# Substitutions in a nanobody against a SgcJ/EcaC family oxidoreductase

A proline in one of the target's loops sat at the centre of this site, touched by several binder side chains at once. The target was a SgcJ/EcaC family oxidoreductase from Actinomycetes, and the binder was a nanobody. Every structure and every binding effect described here was computed; none was measured.

Target sequence: MSVTTEVVADAVRAVFDELSRTWAAGDGDGFAAHFADDATVVLPGAHLPSRDAIRAGMTAAFAGPLKGTSRSHQVLSARALGTDAAVVVTDSRTEFAGSPGPAEWATWVFTRRDDRWLVAAYHGCPQASA

Starting binder sequence: QVQLVESGGGSVQAGGSLRLSCAASGRTSSIFMMAWFRQAPGKERENVAVIFTADGSTYYAESVKGRFTISRDNAKNTVYLQMNSLKPEDTAVYYCAAYVGPGGLSRYFNAKTYWGQGTQVTVSS

Structure prediction before any mutation:
Amino acid sequence: MSVTTEVVADAVRAVFDELSRTWAAGDGDGFAAHFADDATVVLPGAHLPSRDAIRAGMTAAFAGPLKGTSRSHQVLSARALGTDAAVVVTDSRTEFAGSPGPAEWATWVFTRRDDRWLVAAYHGCPQASA
Amino acid sequence: QVQLVESGGGSVQAGGSLRLSCAASGRTSSIFMMAWFRQAPGKERENVAVIFTADGSTYYAESVKGRFTISRDNAKNTVYLQMNSLKPEDTAVYYCAAYVGPGGLSRYFNAKTYWGQGTQVTVSS
Repeated sequence: MSVTTEVVADAVRAVFDELSRTWAAGDGDGFAAHFADDATVVLPGAHLPSRDAIRAGMTAAFAGPLKGTSRSHQVLSARALGTDAAVVVTDSRTEFAGSPGPAEWATWVFTRRDDRWLVAAYHGCPQASA
Repeated sequence: QVQLVESGGGSVQAGGSLRLSCAASGRTSSIFMMAWFRQAPGKERENVAVIFTADGSTYYAESVKGRFTISRDNAKNTVYLQMNSLKPEDTAVYYCAAYVGPGGLSRYFNAKTYWGQGTQVTVSS
């Protein structure tokens, strides 16, 4: 029985739903609001070192190549790191024109502040090699 | 800077076919993705199809899947939209978009978007 896994997965599910909703809406401000002020995003070719950088980068992307896209996350694992942090792994995909793009792995670090779960770090990569 | 010129629009009856072309010129070597959008009167512009230049992968809106095909002639920097089994609801101005990014993988966050002027497609019942 893994009560910790189920509790953390339920707590972060609302965050993933909001990240997907704000992405589909092209809402960079709303998207970034789910990140801690010192959060980082790392993926191949990009390092966004703060919530402000995440907001600016995602706003630009939603106005450009990510316009009209949506993004989904399937939680593969979630575990607590003490009472105020969690590590989550997802299978994530961006849909271009409504069609699923290549699958991605992502590791997320969440922190709980003032009864809110915020993303503290994101690291993503393609599932398929080269 | 990149210039895009669409062509091939026109009027057809429902069930007919049209082939749109989008010729890219200028500094085209950094284009990493091209797309077709459409805008019907009173509606927001919507993404219809996407093609990535590196591997040729393609993606389609559910409303056109199986009927429309996006393709690219790499030698001519031209992207096409073959539209078959056209319906009145496909009536719109169709726009080509090209996305130019810096080298490397940060292109999504630093991309510059170029649009064509649009070409009208009218499908009558």

Numbering runs sequentially along each chain. The central proline was target P65. In the starting model it met binder F32 and M33 from CDR1 and Y99, Y108 and A111 from CDR3. To one side, binder Y59 lay against the target loop F96, S99, P100 and G101. To the other, binder F109 filled a nonpolar pocket formed by target L43, A46, L48, G57, M58 and A61. Each step below was compared with the reference, the best design so far.

## 1. M33->F, Y59->Q, Y108->W, F109->N

Four contact residues changed together. M33 (CDR1) touched target P65 and F96, Y59 (CDR2) lay along F96, S99, P100 and G101, Y108 (CDR3) met P65 and L66, and F109 (CDR3) filled the nonpolar pocket.

From what the model says, this combination likely diminished binding by a wide margin, and the reference stayed as it was. The variant could not be placed reliably, so no new contacts can be described. Polar side chains at 59 and 109 suited nonpolar surroundings poorly, a plausible cause, but the four effects cannot be separated.

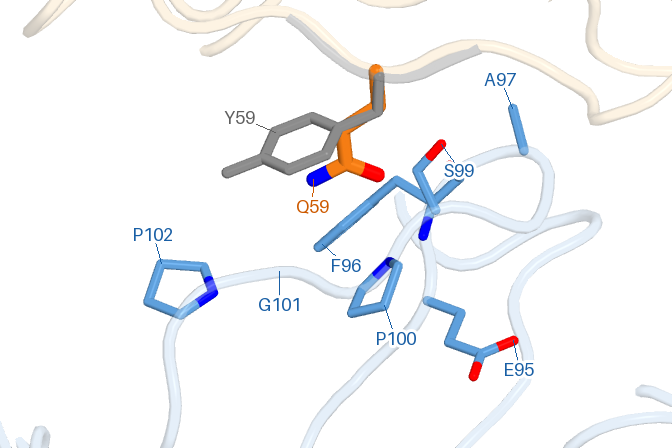
Close-up of Y59->Q laid onto the earlier design's pose, near target F96, S99, P100 and G101, with the old side chain gray, the new one orange and the target blue. Here and below, any dashes link polar atoms that lie close in one sampled model; the text counts only contacts that most of the models share.

## 2. L105->A

L105, in CDR3, rested against target P44. Alanine kept a nonpolar side chain but removed most of its bulk.

The predicted consequence of L105->A was strengthened binding, and the variant became the reference. A105 touched target L43 and formed a backbone-to-backbone hydrogen bond with P44, while F109 gave up its contact with A61. The smaller side chain may have let this stretch of CDR3 sit better against the loop.

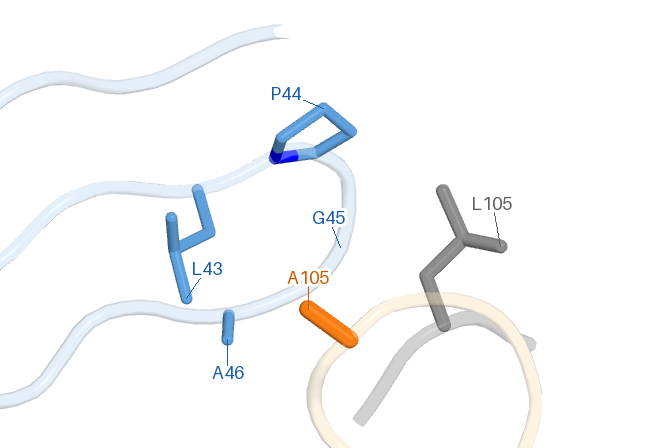
Close-up of L105->A beside target L43, P44, G45 and A46.

## 3. S106->A

The side chain of S106, next along CDR3, hydrogen-bonded to the backbone of target G45. Alanine could not make that bond.

The model estimated that S106->A left binding about the same, so the reference was kept. A106 made only slight contact with target G45 and A46, and binder V50 lost its contact with F96. The serine's hydrogen bond therefore seemed to contribute little overall.

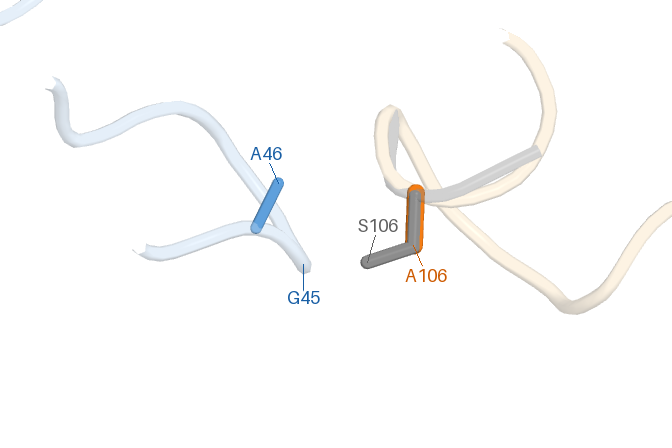
Close-up of S106->A beside target G45 and A46.

## 4. Y59->F, R107->Y, F109->Y, T113->V

Y59 and F109 held the loop and pocket contacts described above. R107 and T113, both in CDR3, only grazed target P65 and G64 respectively.

This combined change was predicted to hurt binding severely, and it was not adopted. The binder shifted on the target. F59 kept S99 and P100 but lost F96 and G101. Y107 reached L43, P44, E104 and P126, Y109 stayed in the pocket and hydrogen-bonded to the backbone of G57, and V113 touched P65. Elsewhere, F32 and M33 both lost P65. Those losses may have outweighed the new contacts, though no single substitution can be blamed.

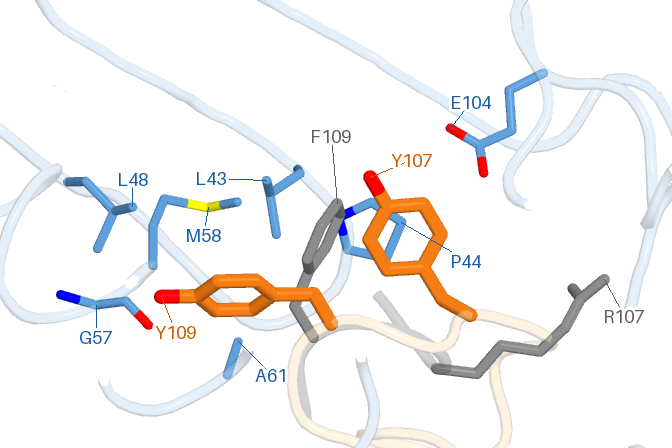
Close-up of F109->Y and R107->Y with the old binder laid onto the new pose, near target L43, P44, G57, M58 and E104.

## 5. Y59->I

Here Y59 changed alone. Its ring lay against target F96, S99, P100 and G101, and isoleucine offered a branched aliphatic side chain instead.

Bearing the Y59->I substitution, the binder was predicted to bind the target far less strongly, and the reference stood. The model gave no dependable placement, so the new contacts are unknown. Loss of the aromatic ring, and with it the broad contact along the loop, is a reasonable inference.

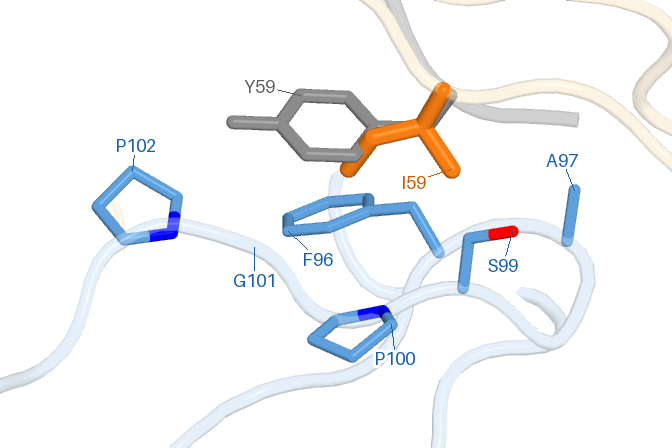
Close-up of Y59->I beside target F96, S99, P100 and G101.

## 6. F32->I

F32, in CDR1, was one of the residues gathered around target P65. Isoleucine stayed nonpolar but was not aromatic.

Engagement of the target by the F32->I variant was predicted to wane sharply, and the substitution was dropped. No trustworthy pose emerged. Since hydrophobic character was retained, the missing aromatic ring is the likelier reason.

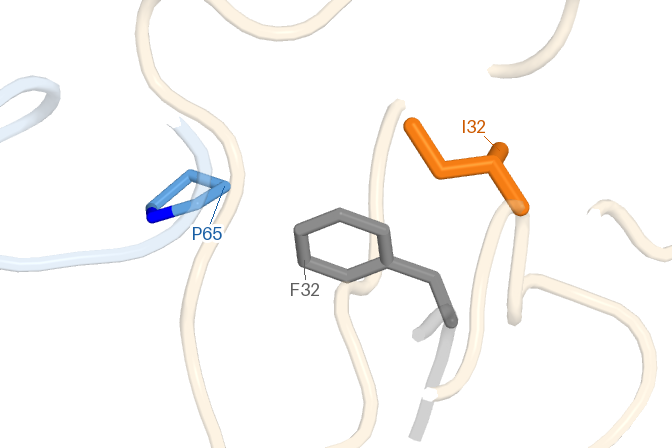
Close-up of F32->I beside target P65.

## 7. Y99->L

Y99, in CDR3, lay against target G64 and P65. Leucine replaced its ring and hydroxyl with a smaller aliphatic side chain.

From what the model says, Y99->L likely diminished binding greatly, so Y99 was retained. The interface could not be modelled with confidence. An aromatic face against proline is often favorable, and its loss may explain the drop.

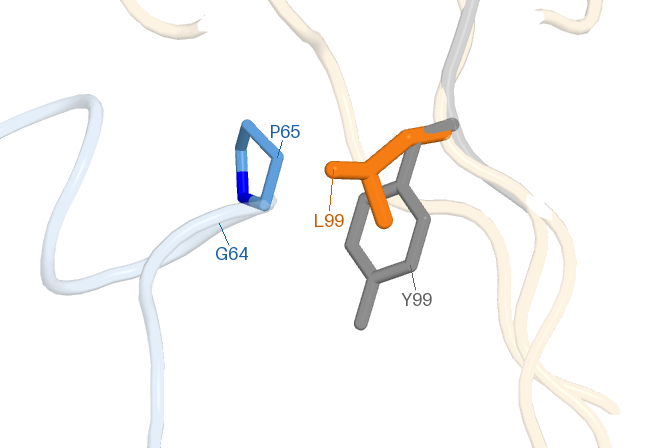
Close-up of Y99->L laid onto the earlier design's pose, beside target G64 and P65.

## 8. F109->V

In the reference, F109 occupied the pocket of target L43, A46, L48, G57 and M58. Valine was also nonpolar, but much smaller.

The predicted consequence of F109->V was weakened binding, a clear loss though not among the largest, and the reference was unchanged. The binder shifted, and V109 held no lasting contact with the target. Y59 gained P102 of the target but lost S99, while F32 lost P65 and N47 lost A97. Valine was probably too small to fill the pocket.

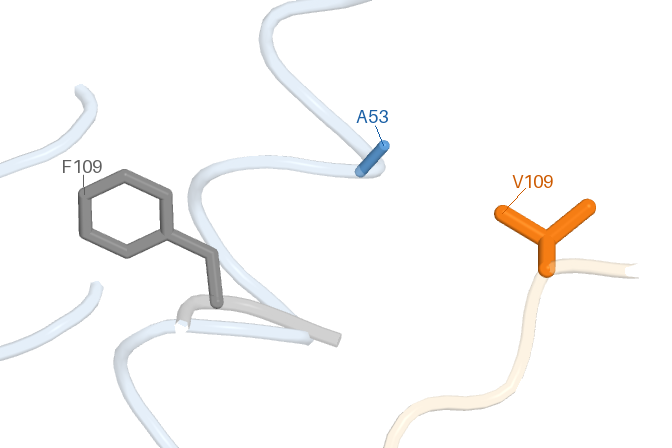
Close-up of F109->V with the old binder laid onto the new pose, near target A53.

## 9. S106->N

S106 was revisited, its side chain still bonded to the backbone of target G45. Asparagine was polar too, but larger.

The model estimated that S106->N diminished binding, and serine remained in the reference. N106 met G45 through a backbone-to-backbone hydrogen bond instead. F109 gained A61, but A105 lost both L43 and its backbone bond to P44, and V50 lost F96. The extra bulk may have disturbed neighboring A105.

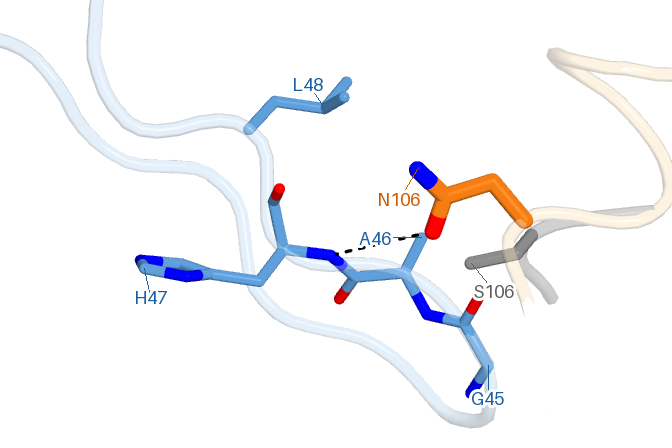
Close-up of S106->N beside target G45, A46, H47 and L48.

## 10. F52->M, A54->E, G103->S, S106->A

F52 (CDR2) touched target F96, and A54 (CDR2) had no steady contact. In CDR3, G103 only brushed G45, whose backbone was hydrogen-bonded by the S106 side chain.

The combined change was predicted to help binding, and all four substitutions were carried forward. M52 kept the contact with F96, E54 and S103 made no steady contact, and A106 lightly met G45 and A46. V50 lost F96. The contacts do not explain the gain. S106->A alone had been neutral, so the benefit probably involved the other substitutions, but which of them mattered is unresolved.

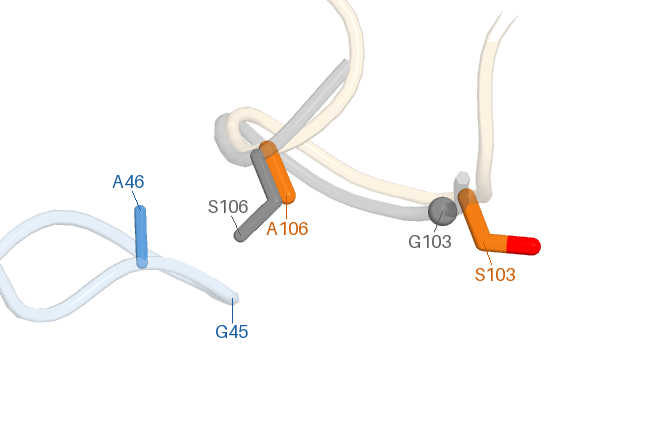
Close-up of S106->A and G103->S beside target G45 and A46.

## 11. P102->G

The binder's own P102, in CDR3, had no steady contact with the target. Glycine removed its side chain and the rigidity of its ring.

Bearing the P102->G substitution, the binder was predicted to bind the target more strongly, and it became the new reference. G102 still touched nothing directly, but V50 regained target F96. Greater loop flexibility may have helped indirectly; the contacts alone do not settle it.

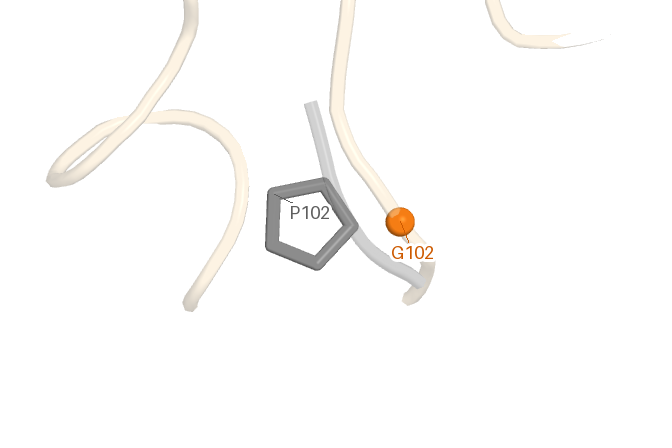
Close-up of P102->G, with no target residue near enough to be drawn.

## 12. M33->E, Y59->E, R107->H, F109->S

M33 bridged target P65 and F96, Y59 covered the F96 to G101 loop, R107 grazed P65, and F109 filled the pocket.

Engagement of the target by this variant was predicted to wane drastically, and none of the four was kept. The model settled on no credible pose. Acidic side chains at 33 and 59 and a small polar one at 109 were poor matches for nonpolar surroundings, though their shares cannot be divided.

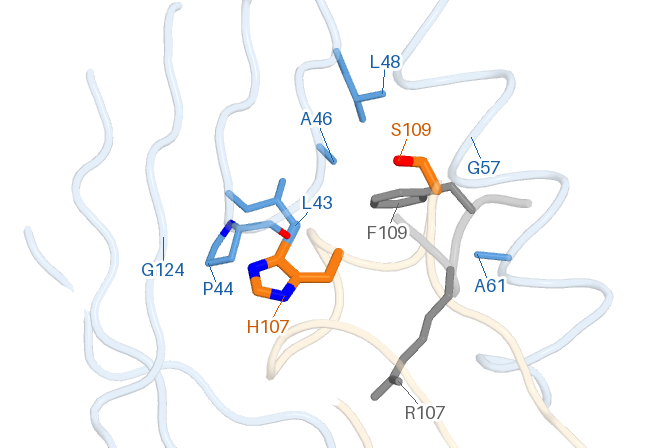
Close-up of F109->S and R107->H beside target L43, P44, A46, L48 and G57.

## 13. Y59->T, Y99->R, G104->I, F109->L

Y59, Y99 and F109 held their usual contacts with the F96 loop, with G64 and P65, and with the pocket. G104, in CDR3, only skimmed target P44.

From what the model says, this set likely diminished binding by a large amount, and the reference was kept. Again the bound arrangement was too uncertain to read. The set removed aromatic rings at three contact positions, a likely contributor, but the part played by G104->I remains unknown.

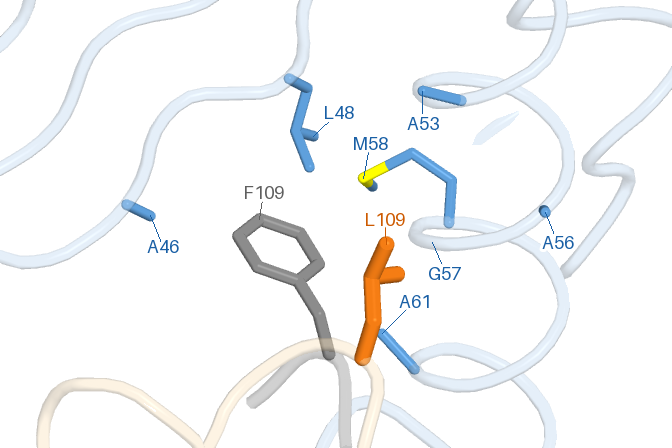
Close-up of F109->L laid onto the earlier design's pose, near target A46, L48, G57, M58 and A61.

## 14. G104->D

This time G104 changed alone. Aspartate brought both bulk and negative charge to a spot barely in contact with target P44.

The predicted consequence of G104->D was severely weakened binding, and glycine stayed. D104 did settle against P44, but V50 lost F96 and the framework residue W115 lost K67. A charged side chain beside a nonpolar proline was probably a poor exchange.

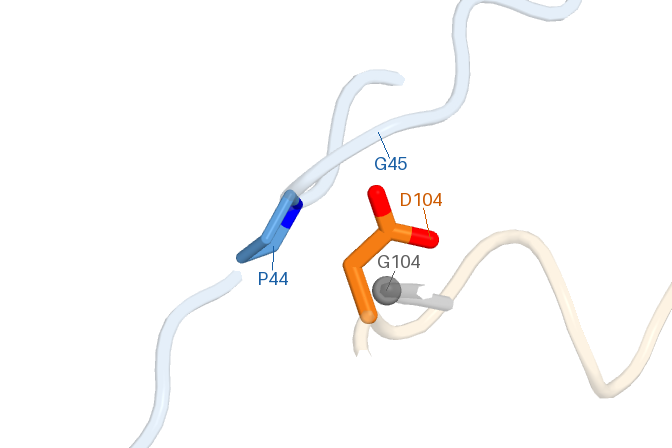
Close-up of G104->D beside target P44 and G45.

## 15. Y99->M

Y99 again lay against target G64 and P65. Methionine offered a long, flexible, nonpolar side chain in place of the ring.

The model estimated that Y99->M greatly diminished binding, and tyrosine was retained. No reliable new contacts were available. As with leucine, nonpolar character without an aromatic ring apparently did not suffice.

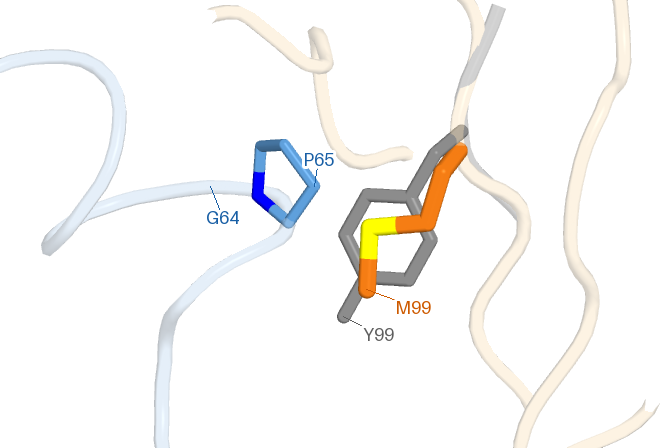
Close-up of Y99->M laid onto the earlier design's pose, beside target G64 and P65.

## The final design and what this target wants

The best design carried F52->M, A54->E, P102->G, G103->S, L105->A and S106->A, and was predicted to bind far more strongly than the start.

Final binder sequence: QVQLVESGGGSVQAGGSLRLSCAASGRTSSIFMMAWFRQAPGKERENVAVIMTEDGSTYYAESVKGRFTISRDNAKNTVYLQMNSLKPEDTAVYYCAAYVGGSGAARYFNAKTYWGQGTQVTVSS

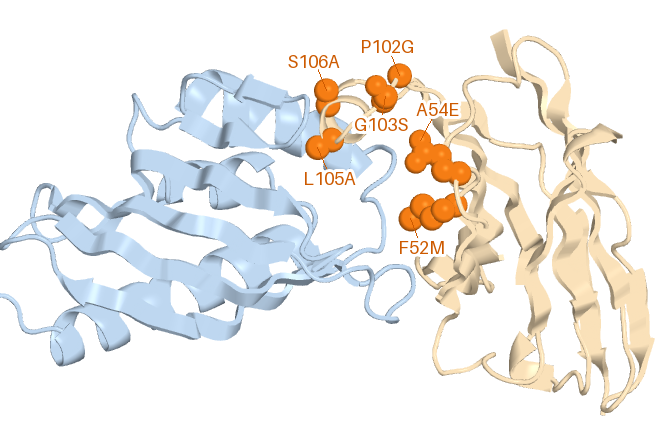
The whole final complex, with the target pale blue, the binder pale orange and the side chains that differ from the start shown as orange spheres.

The predictions favor an aromatic clamp around target P65. F32 and Y99 each failed when replaced alone by aliphatic side chains, so both are best left aromatic. Y59 should stay tyrosine against the F96 to G101 loop: isoleucine alone was costly, and phenylalanine, glutamine, glutamate and threonine all appeared in losing combinations. The pocket around L43, L48 and M58 wants the large, nonpolar F109; valine was too small, and the other replacements were tested only in groups. M33 and Y108 also touch P65, but their individual importance was never isolated.

Near target P44 and G45, the predictions favor a compact CDR3. Alanine beat leucine at 105 and matched serine at 106, where asparagine did worse. Glycine belongs at 104, where aspartate was harmful, and it improved on proline at 102 without touching the target. Methionine at 52, glutamate at 54 and serine at 103 are best kept as a set, since their separate effects are unknown. Above all, the predictions advise against trading the aromatic contacts for aliphatic or polar side chains, or placing acidic charge beside P44.